Reading a nanobody interface with a Micrococcaceae glutaredoxin family protein

The target, a glutaredoxin family protein from Micrococcaceae: MSDHVHVEVLTKPGCHLCAEALATTEAACAEFGLSYTETNIENDAALLTQFAEEIPVLRINGTVRDFWKFDPARLRRLLAEATGPSAGR

The starting nanobody: QVQLVESGGGLVQAGGSLRLSCAASGFTEPILMMAWYRQAPGKEREWVAAISSIEDLTKYADSVKGRFTISRDNAKNTVYLQMNSLKPEDTAVYYCYVRSSLPYWGQGTQVTVSA

The predicted pose of the binder on its target:
């Protein structure tokens, strides 16, 4: 079950919105028994080029789902959909 | 097929106004953000303004704050950029950008601001 849900937050140093986004993600992931990865885009030129103006970015199973401010209720719905019986396709 | 169609560019005197439009069609996944970028000759493409389709948030580059307004019409899947108090420095090709799970770019529309 958890092997099919990979939660990632793309960030960079000095990002003013990133702390709140990470806190929201940590709380929601804990509710679902999931971990998450924080990825610093400054360490990857392709990510920096692609996402510099969109951070913080939420990706679930490699797919961009949210950015800037993460609404806790929406994030819970996304995690529920990702972990539900129809998930994984 | 995803399509982005920009319109509204042209030649205008400094101090004038233009309104850009970008109509998005063919998306099978939710649109998360729409934005405008611009590229002046010999410069790198730069971000101008963005509007979230899901959080009702807008952001602007410092160089355009107070002069440009981004807005959207969800029924038409269309984003607009109202450009007021135009300066010669605003001369560029303006590109529509639409983010779903993947990024999509328009072909661009020329804006030329004469002194």
């Amino acid at each position: 079950m958890s092997d099919h849900v990979h939660v990632e937050v793309l960030t960079k140093p000095g990002c003013h919105l990133c702390a709140e986004a990470l806190a929201t993600t940590e709380a929601a992931c804990a509710e679902f028994g999931l971990s998450y990865t924080e990825t610093n885009i400054e360490n990857d030129a392709a990510l920096l080029t692609q996402f510099a103006e969109e951070i913080p970015v939420l990706r679930i199973n490699g797919t961009v789902r949210d950015f800037w401010k993460f609404d806790p209720a929406r994030l819970r719905r996304l995690l529920a959909e990702a972990t539900g019986p129809s998930a994984g396709r | 097929q995803v399509q982005l169609v920009e319109s509204g560019g042209g030649l205008v005197q400094a101090g004038g106004s233009l309104r850009l439009s970008c109509a998005a069609s063919g998306f099978t996944e939710p649109i998360l953000m729409m934005a405008w970028y611009r590229q002046a000759p010999g410069k790198e493409r730069e971000w101008v303004a963005a509007i979230s389709s899901i959080e009702d948030l807008t952001k602007y580059a410092d160089s355009v704050k107070g002069r440009f307004t981004i807005s959207r019409d969800n029924a038409k899947n269309t984003v607009y950029l109202q450009m007021n108090s135009l300066k010669p420095e605003d001369t560029a090709v303006y590109y529509c950008y639409v983010r779903s799970s993947l990024p999509y770019w328009g072909q661009g529309t020329q804006v030329t601001v004469s002194a």

The site centers on a target strand, T63 to F67, and the adjoining loop residues W68 and K69, with helices contributing Q50, E53, E54 and R74, among others. Numbering is sequential along each chain, without an antibody scheme. All structures and outcomes here are computer predictions, not measurements. Each candidate is built on and compared with the baseline, the best design so far.

We begin with Y97N/R99Y in CDR3. Binder Y97 hydrogen-bonds to and rests against target E54, while binder R99 forms a salt bridge with it. This variant is predicted to be a far weaker binder than the baseline. No reliable pose emerges, plausibly because the target carboxylate loses both partners at once.

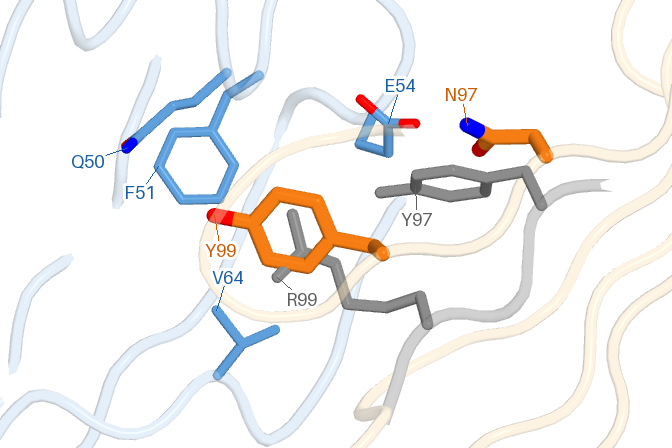
Y97N/R99Y near target Q50, F51, E54 and V64, with old side chains gray, new ones orange and target residues blue. Dashes in these pictures mark polar contacts in a single prediction; the discussion ignores those that don't recur across predictions.

In M33H/I54L, CDR1 residue M33 starts against target E54, F67 and W68, and CDR2 residue I54 against target R74. The pair is likely a large improvement and becomes the baseline. H33 keeps methionine's contacts and adds a hydrogen bond to target E54, while L54 finds no steady partner. Histidine probably suits this spot because its ring can both meet aromatics and donate to a carboxylate, though neither replacement is tested alone.

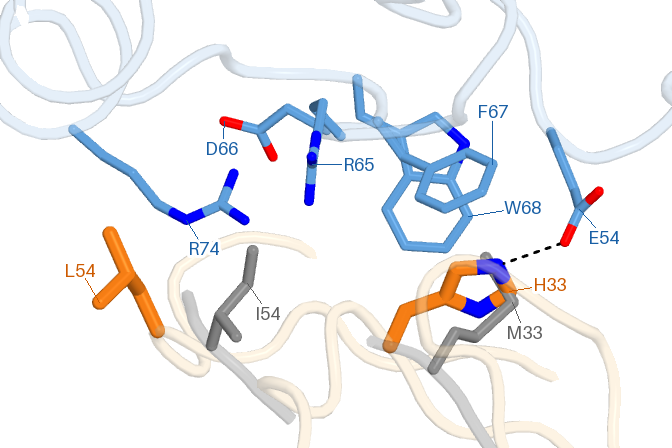
M33H/I54L with target E54, F67, W68 and R74.

Next is L57E/Y97L/P103K. Binder L57 lies against target W68, Y97 hydrogen-bonds to target E54, and P103 has no steady contact. The set is expected to improve binding, and all three replacements carry forward. E57 stays on W68 and forms a salt bridge with target K69, while K103 hydrogen-bonds to the backbone of target Q50. These links may outweigh the bond lost at position 97, which is evidently dispensable here.

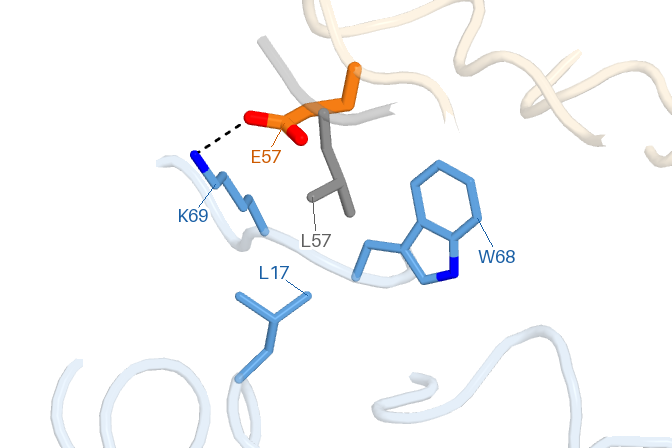
L57E with target L17, W68 and K69.

Consider L32F/L54R. Binder L32 covers target V64, R65 and F67, and L54 now touches target F67 and R74. The predicted verdict is a loss. F32 trades V64 for target D66 and R74. R54 forms a salt bridge with D66 but gives up leucine's contacts, and binder E55 loses its salt bridge to R74. The new ion pair may not repay the disturbed packing.

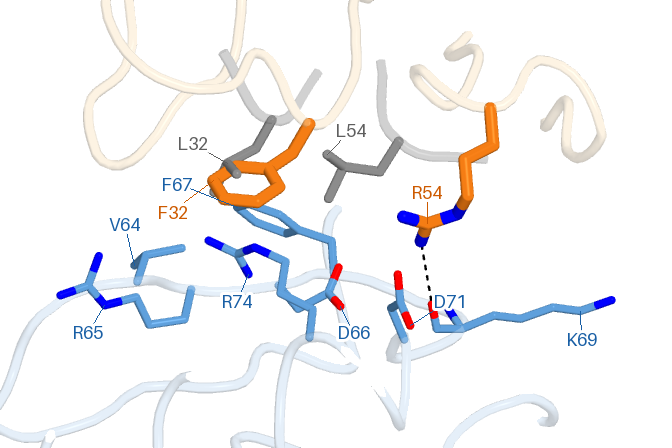
L32F/L54R with target V64, R65, D66, F67 and R74.

L54D/S101Y replaces the binder leucine on target F67 and R74, along with a CDR3 serine that grazes target T63 and V64. This mutant looks like a large step backward in the model. It has no dependable pose, so we can only speculate that aspartate is unwelcome near target D66 or that tyrosine crowds the strand.

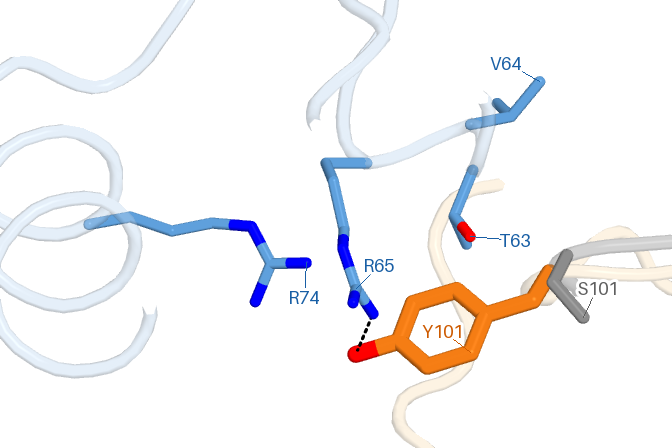
S101Y with target T63, V64, R65 and R74.

In S52G/L54V, binder S52 starts against target F67 and W68, and L54 against F67 and R74. The variant looks like a far worse binder than the baseline in the prediction. G52 only brushes W68, V54 loses steady contact, and the salt bridges of binder E55 and E57 disappear. Shortening both side chains probably leaves CDR2 poorly seated.

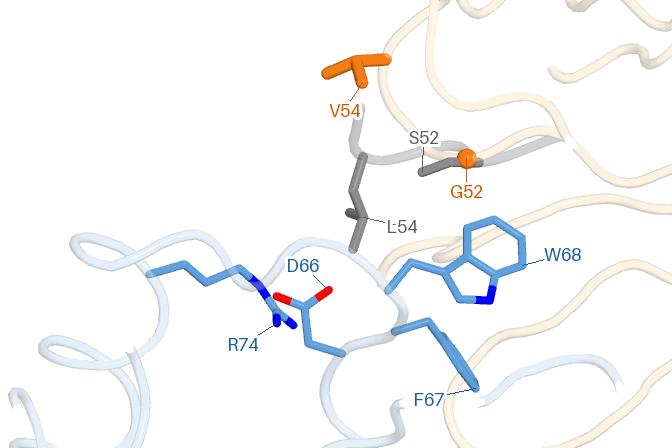
S52G/L54V with target D66, F67, W68 and R74.

L32R/R99G changes the binder's leucine over target V64, R65 and F67 and its arginine paired with target E54. The variant is predicted to be a much weaker binder, with no trustworthy pose. Glycine cannot keep the salt bridge, and arginine at 32 would bring positive charge near target R65. Either could be responsible.

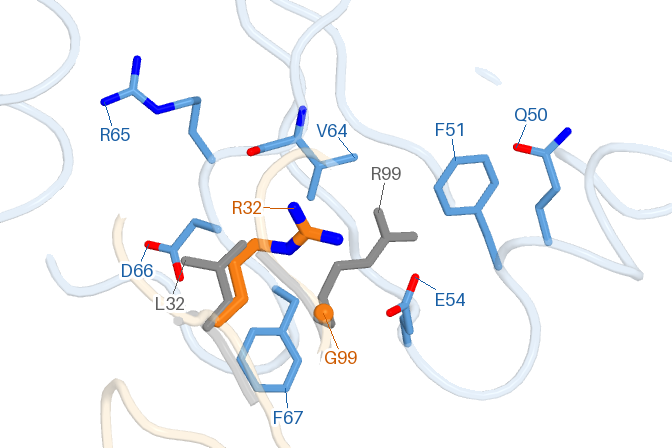
L32R/R99G laid onto the baseline pose, with target E54, V64, R65 and F67.

Now take S52G/K59Y. Binder S52 touches target F67 and W68, and K59 lies along W68. The pair is likely a large setback. Y59 keeps W68 and reaches target L17, but G52 hardly meets W68, and binder L54 and E55 both lose target R74. The recurrence of glycine casts suspicion on position 52.

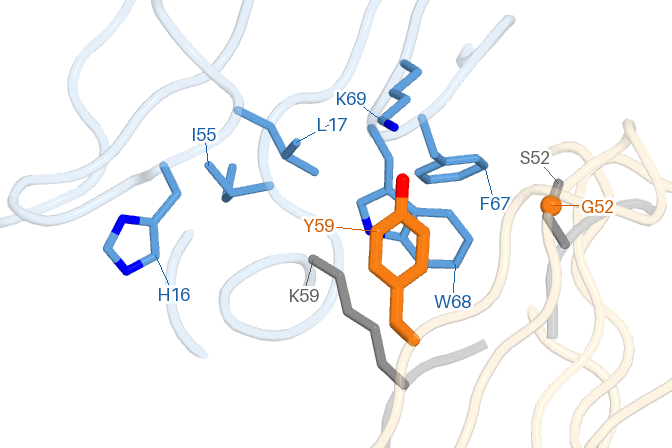
S52G/K59Y with target L17, F67, W68 and K69.

T58I/R99N alters a binder threonine that skims target W68 and the arginine bridging to target E54. It is expected to weaken binding greatly, and the model settles on no convincing pose. Asparagine is shorter than arginine and uncharged, so the lost salt bridge is the likelier cause, although T58I may contribute.

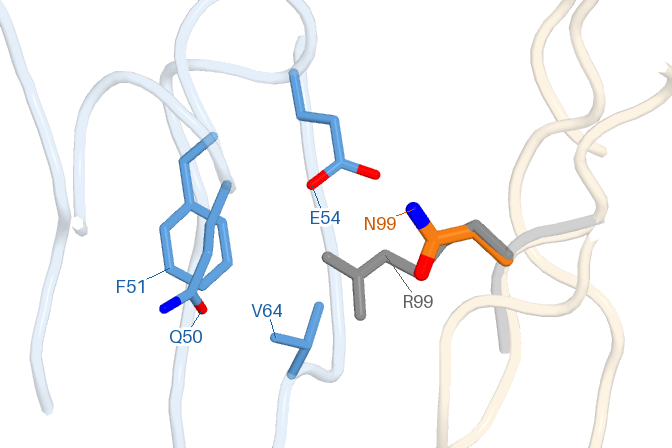
R99N laid onto the baseline pose, with target Q50, F51, E54 and V64.

In H33Y/E55W, binder H33 starts hydrogen-bonded to target E54 and against F67. Binder E55 pairs with target R74 but also sits near the like-charged target D71. The computed verdict is a heavy loss, without a credible pose. Both new side chains are larger, so crowding is a possible explanation.

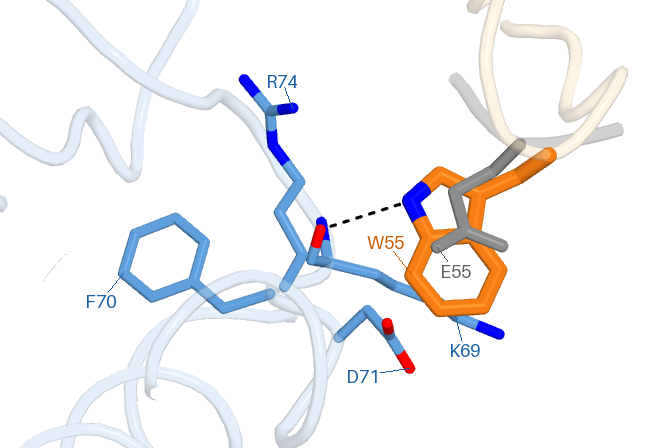
E55W with target K69, F70, D71 and R74.

L32W/H33T changes adjacent CDR1 residues, the leucine on target V64, R65 and F67 and the histidine on target E54 and F67. The mutant looks like a major step backward in the model, and its placement is uncertain. Tryptophan may be too bulky for the strand, and threonine too short to reach E54.

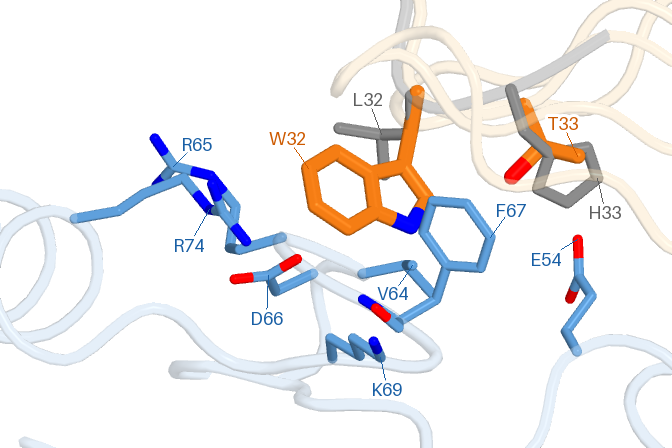
L32W/H33T laid onto the baseline pose, with target E54, V64, R65 and F67.

With S52T/E57G, we replace the binder serine against target F67 and W68 and the glutamate that touches W68 and pairs with target K69. The variant looks like a far worse binder in the prediction, again without a reliable pose. Glycine removes both packing and charge, while threonine's extra methyl may not fit beside the aromatics.

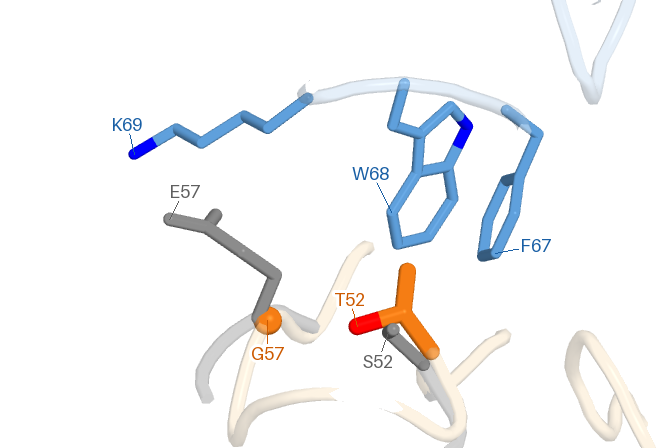
S52T/E57G laid onto the baseline pose, with target F67, W68 and K69.

I51A/E55T stays within CDR2. Binder I51 has no steady target contact, and E55 sits near target D71 while bridging to R74. This variant is predicted to be a stronger binder and becomes the baseline. Neither new residue makes steady contact. Relief of repulsion from D71 may be worth more than the salt bridge, or A51 may help the loop settle, but the contacts cannot decide this.

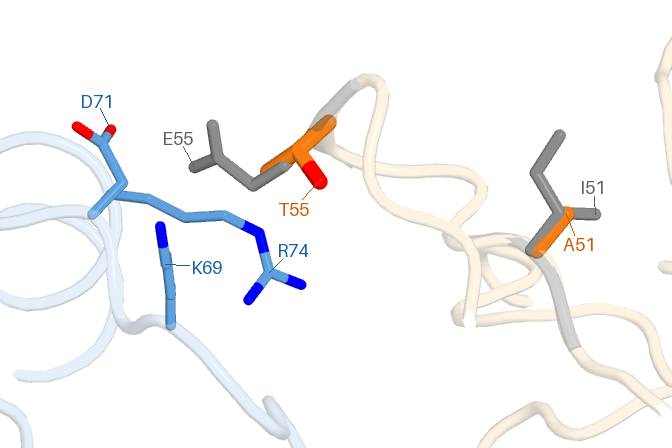
I51A/E55T with target K69, D71 and R74.

In L32Q/E57R/S100W, binder L32 starts on target V64, R65 and F67, E57 on target W68 and K69, and S100 at the edge of V64. The set is likely a large setback, and no pose is dependable. R57 would face K69 with a like charge, though a polar residue at 32 or bulk at 100 could also hurt.

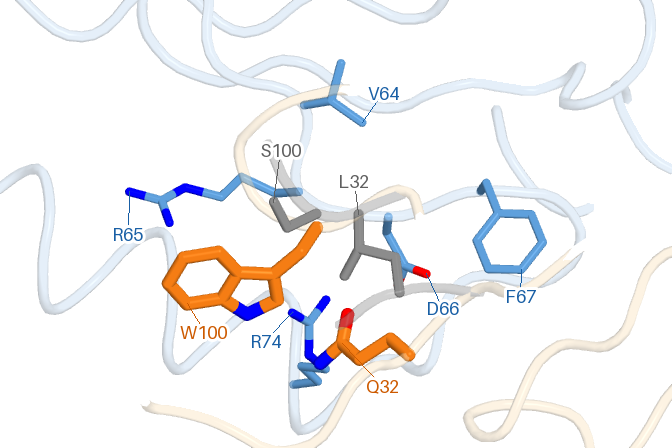
L32Q/S100W laid onto the baseline pose, with target V64, R65, D66 and F67.

L32I/S52G replaces the binder leucine on target V64, R65 and F67 and the serine on F67 and W68. It is expected to weaken binding sharply. I32 keeps leucine's partners and adds target D66, whereas G52 only grazes the two rings. Every candidate with G52 fares badly, suggesting that serine fills useful space, although S52G never appears alone.

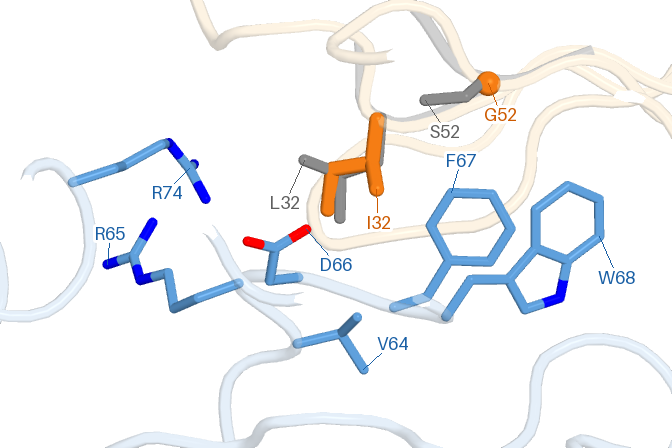
L32I/S52G with target V64, R65, D66, F67 and W68.

For L54I/T58M/S100R, binder L54 starts against target R74, while T58 and S100 lightly touch target W68 and V64, respectively. The predicted verdict is a large loss. I54 keeps R74, M58 has no steady contact, and R100 still only brushes V64. The pose shifts and binder R99 leaves V64, but these small contact changes do not explain the size of the loss.

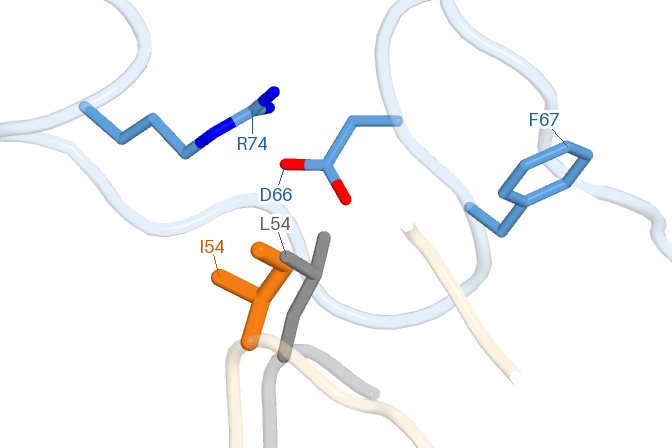
L54I with target D66, F67 and R74.

The best design overall carries M33H/I51A/I54L/E55T/L57E/Y97L/P103K. It has a confidently modelled interface and is predicted to bind far better than the starting nanobody.

Its sequence: QVQLVESGGGLVQAGGSLRLSCAASGFTEPILHMAWYRQAPGKEREWVAAASSLTDETKYADSVKGRFTISRDNAKNTVYLQMNSLKPEDTAVYYCLVRSSLKYWGQGTQVTVSA

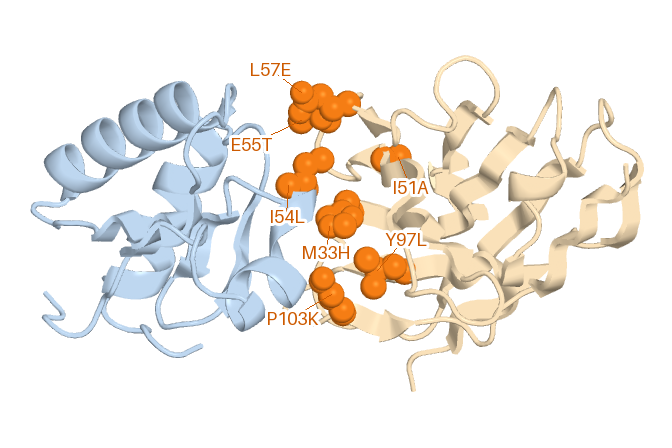
The whole final complex, target pale blue and binder pale orange, with side chains that differ from the start as orange spheres.

The predictions favor a binder that serves target E54 twice, with a hydrogen-bonding histidine at 33 and a positive arginine at 99. They favor close cover of target V64, F67 and W68, with leucine at 32, a small serine at 52, and A50 and K59 against the tryptophan. Around this center, the preferred binder has glutamate at 57 for target K69, lysine at 103 for the backbone of target Q50, and leucine at 54 against target R74. Framework W47 rests on target E53, though it is never varied. Position 55 appears to need no salt bridge, and a small neutral residue suits its place near target D71.

The predictions discourage removing R99, putting glycine at 52, removing or reversing the charge at 57, and adding bulk at 32 or 33. Since every candidate combines replacements, these preferences are inferences from groups of changes.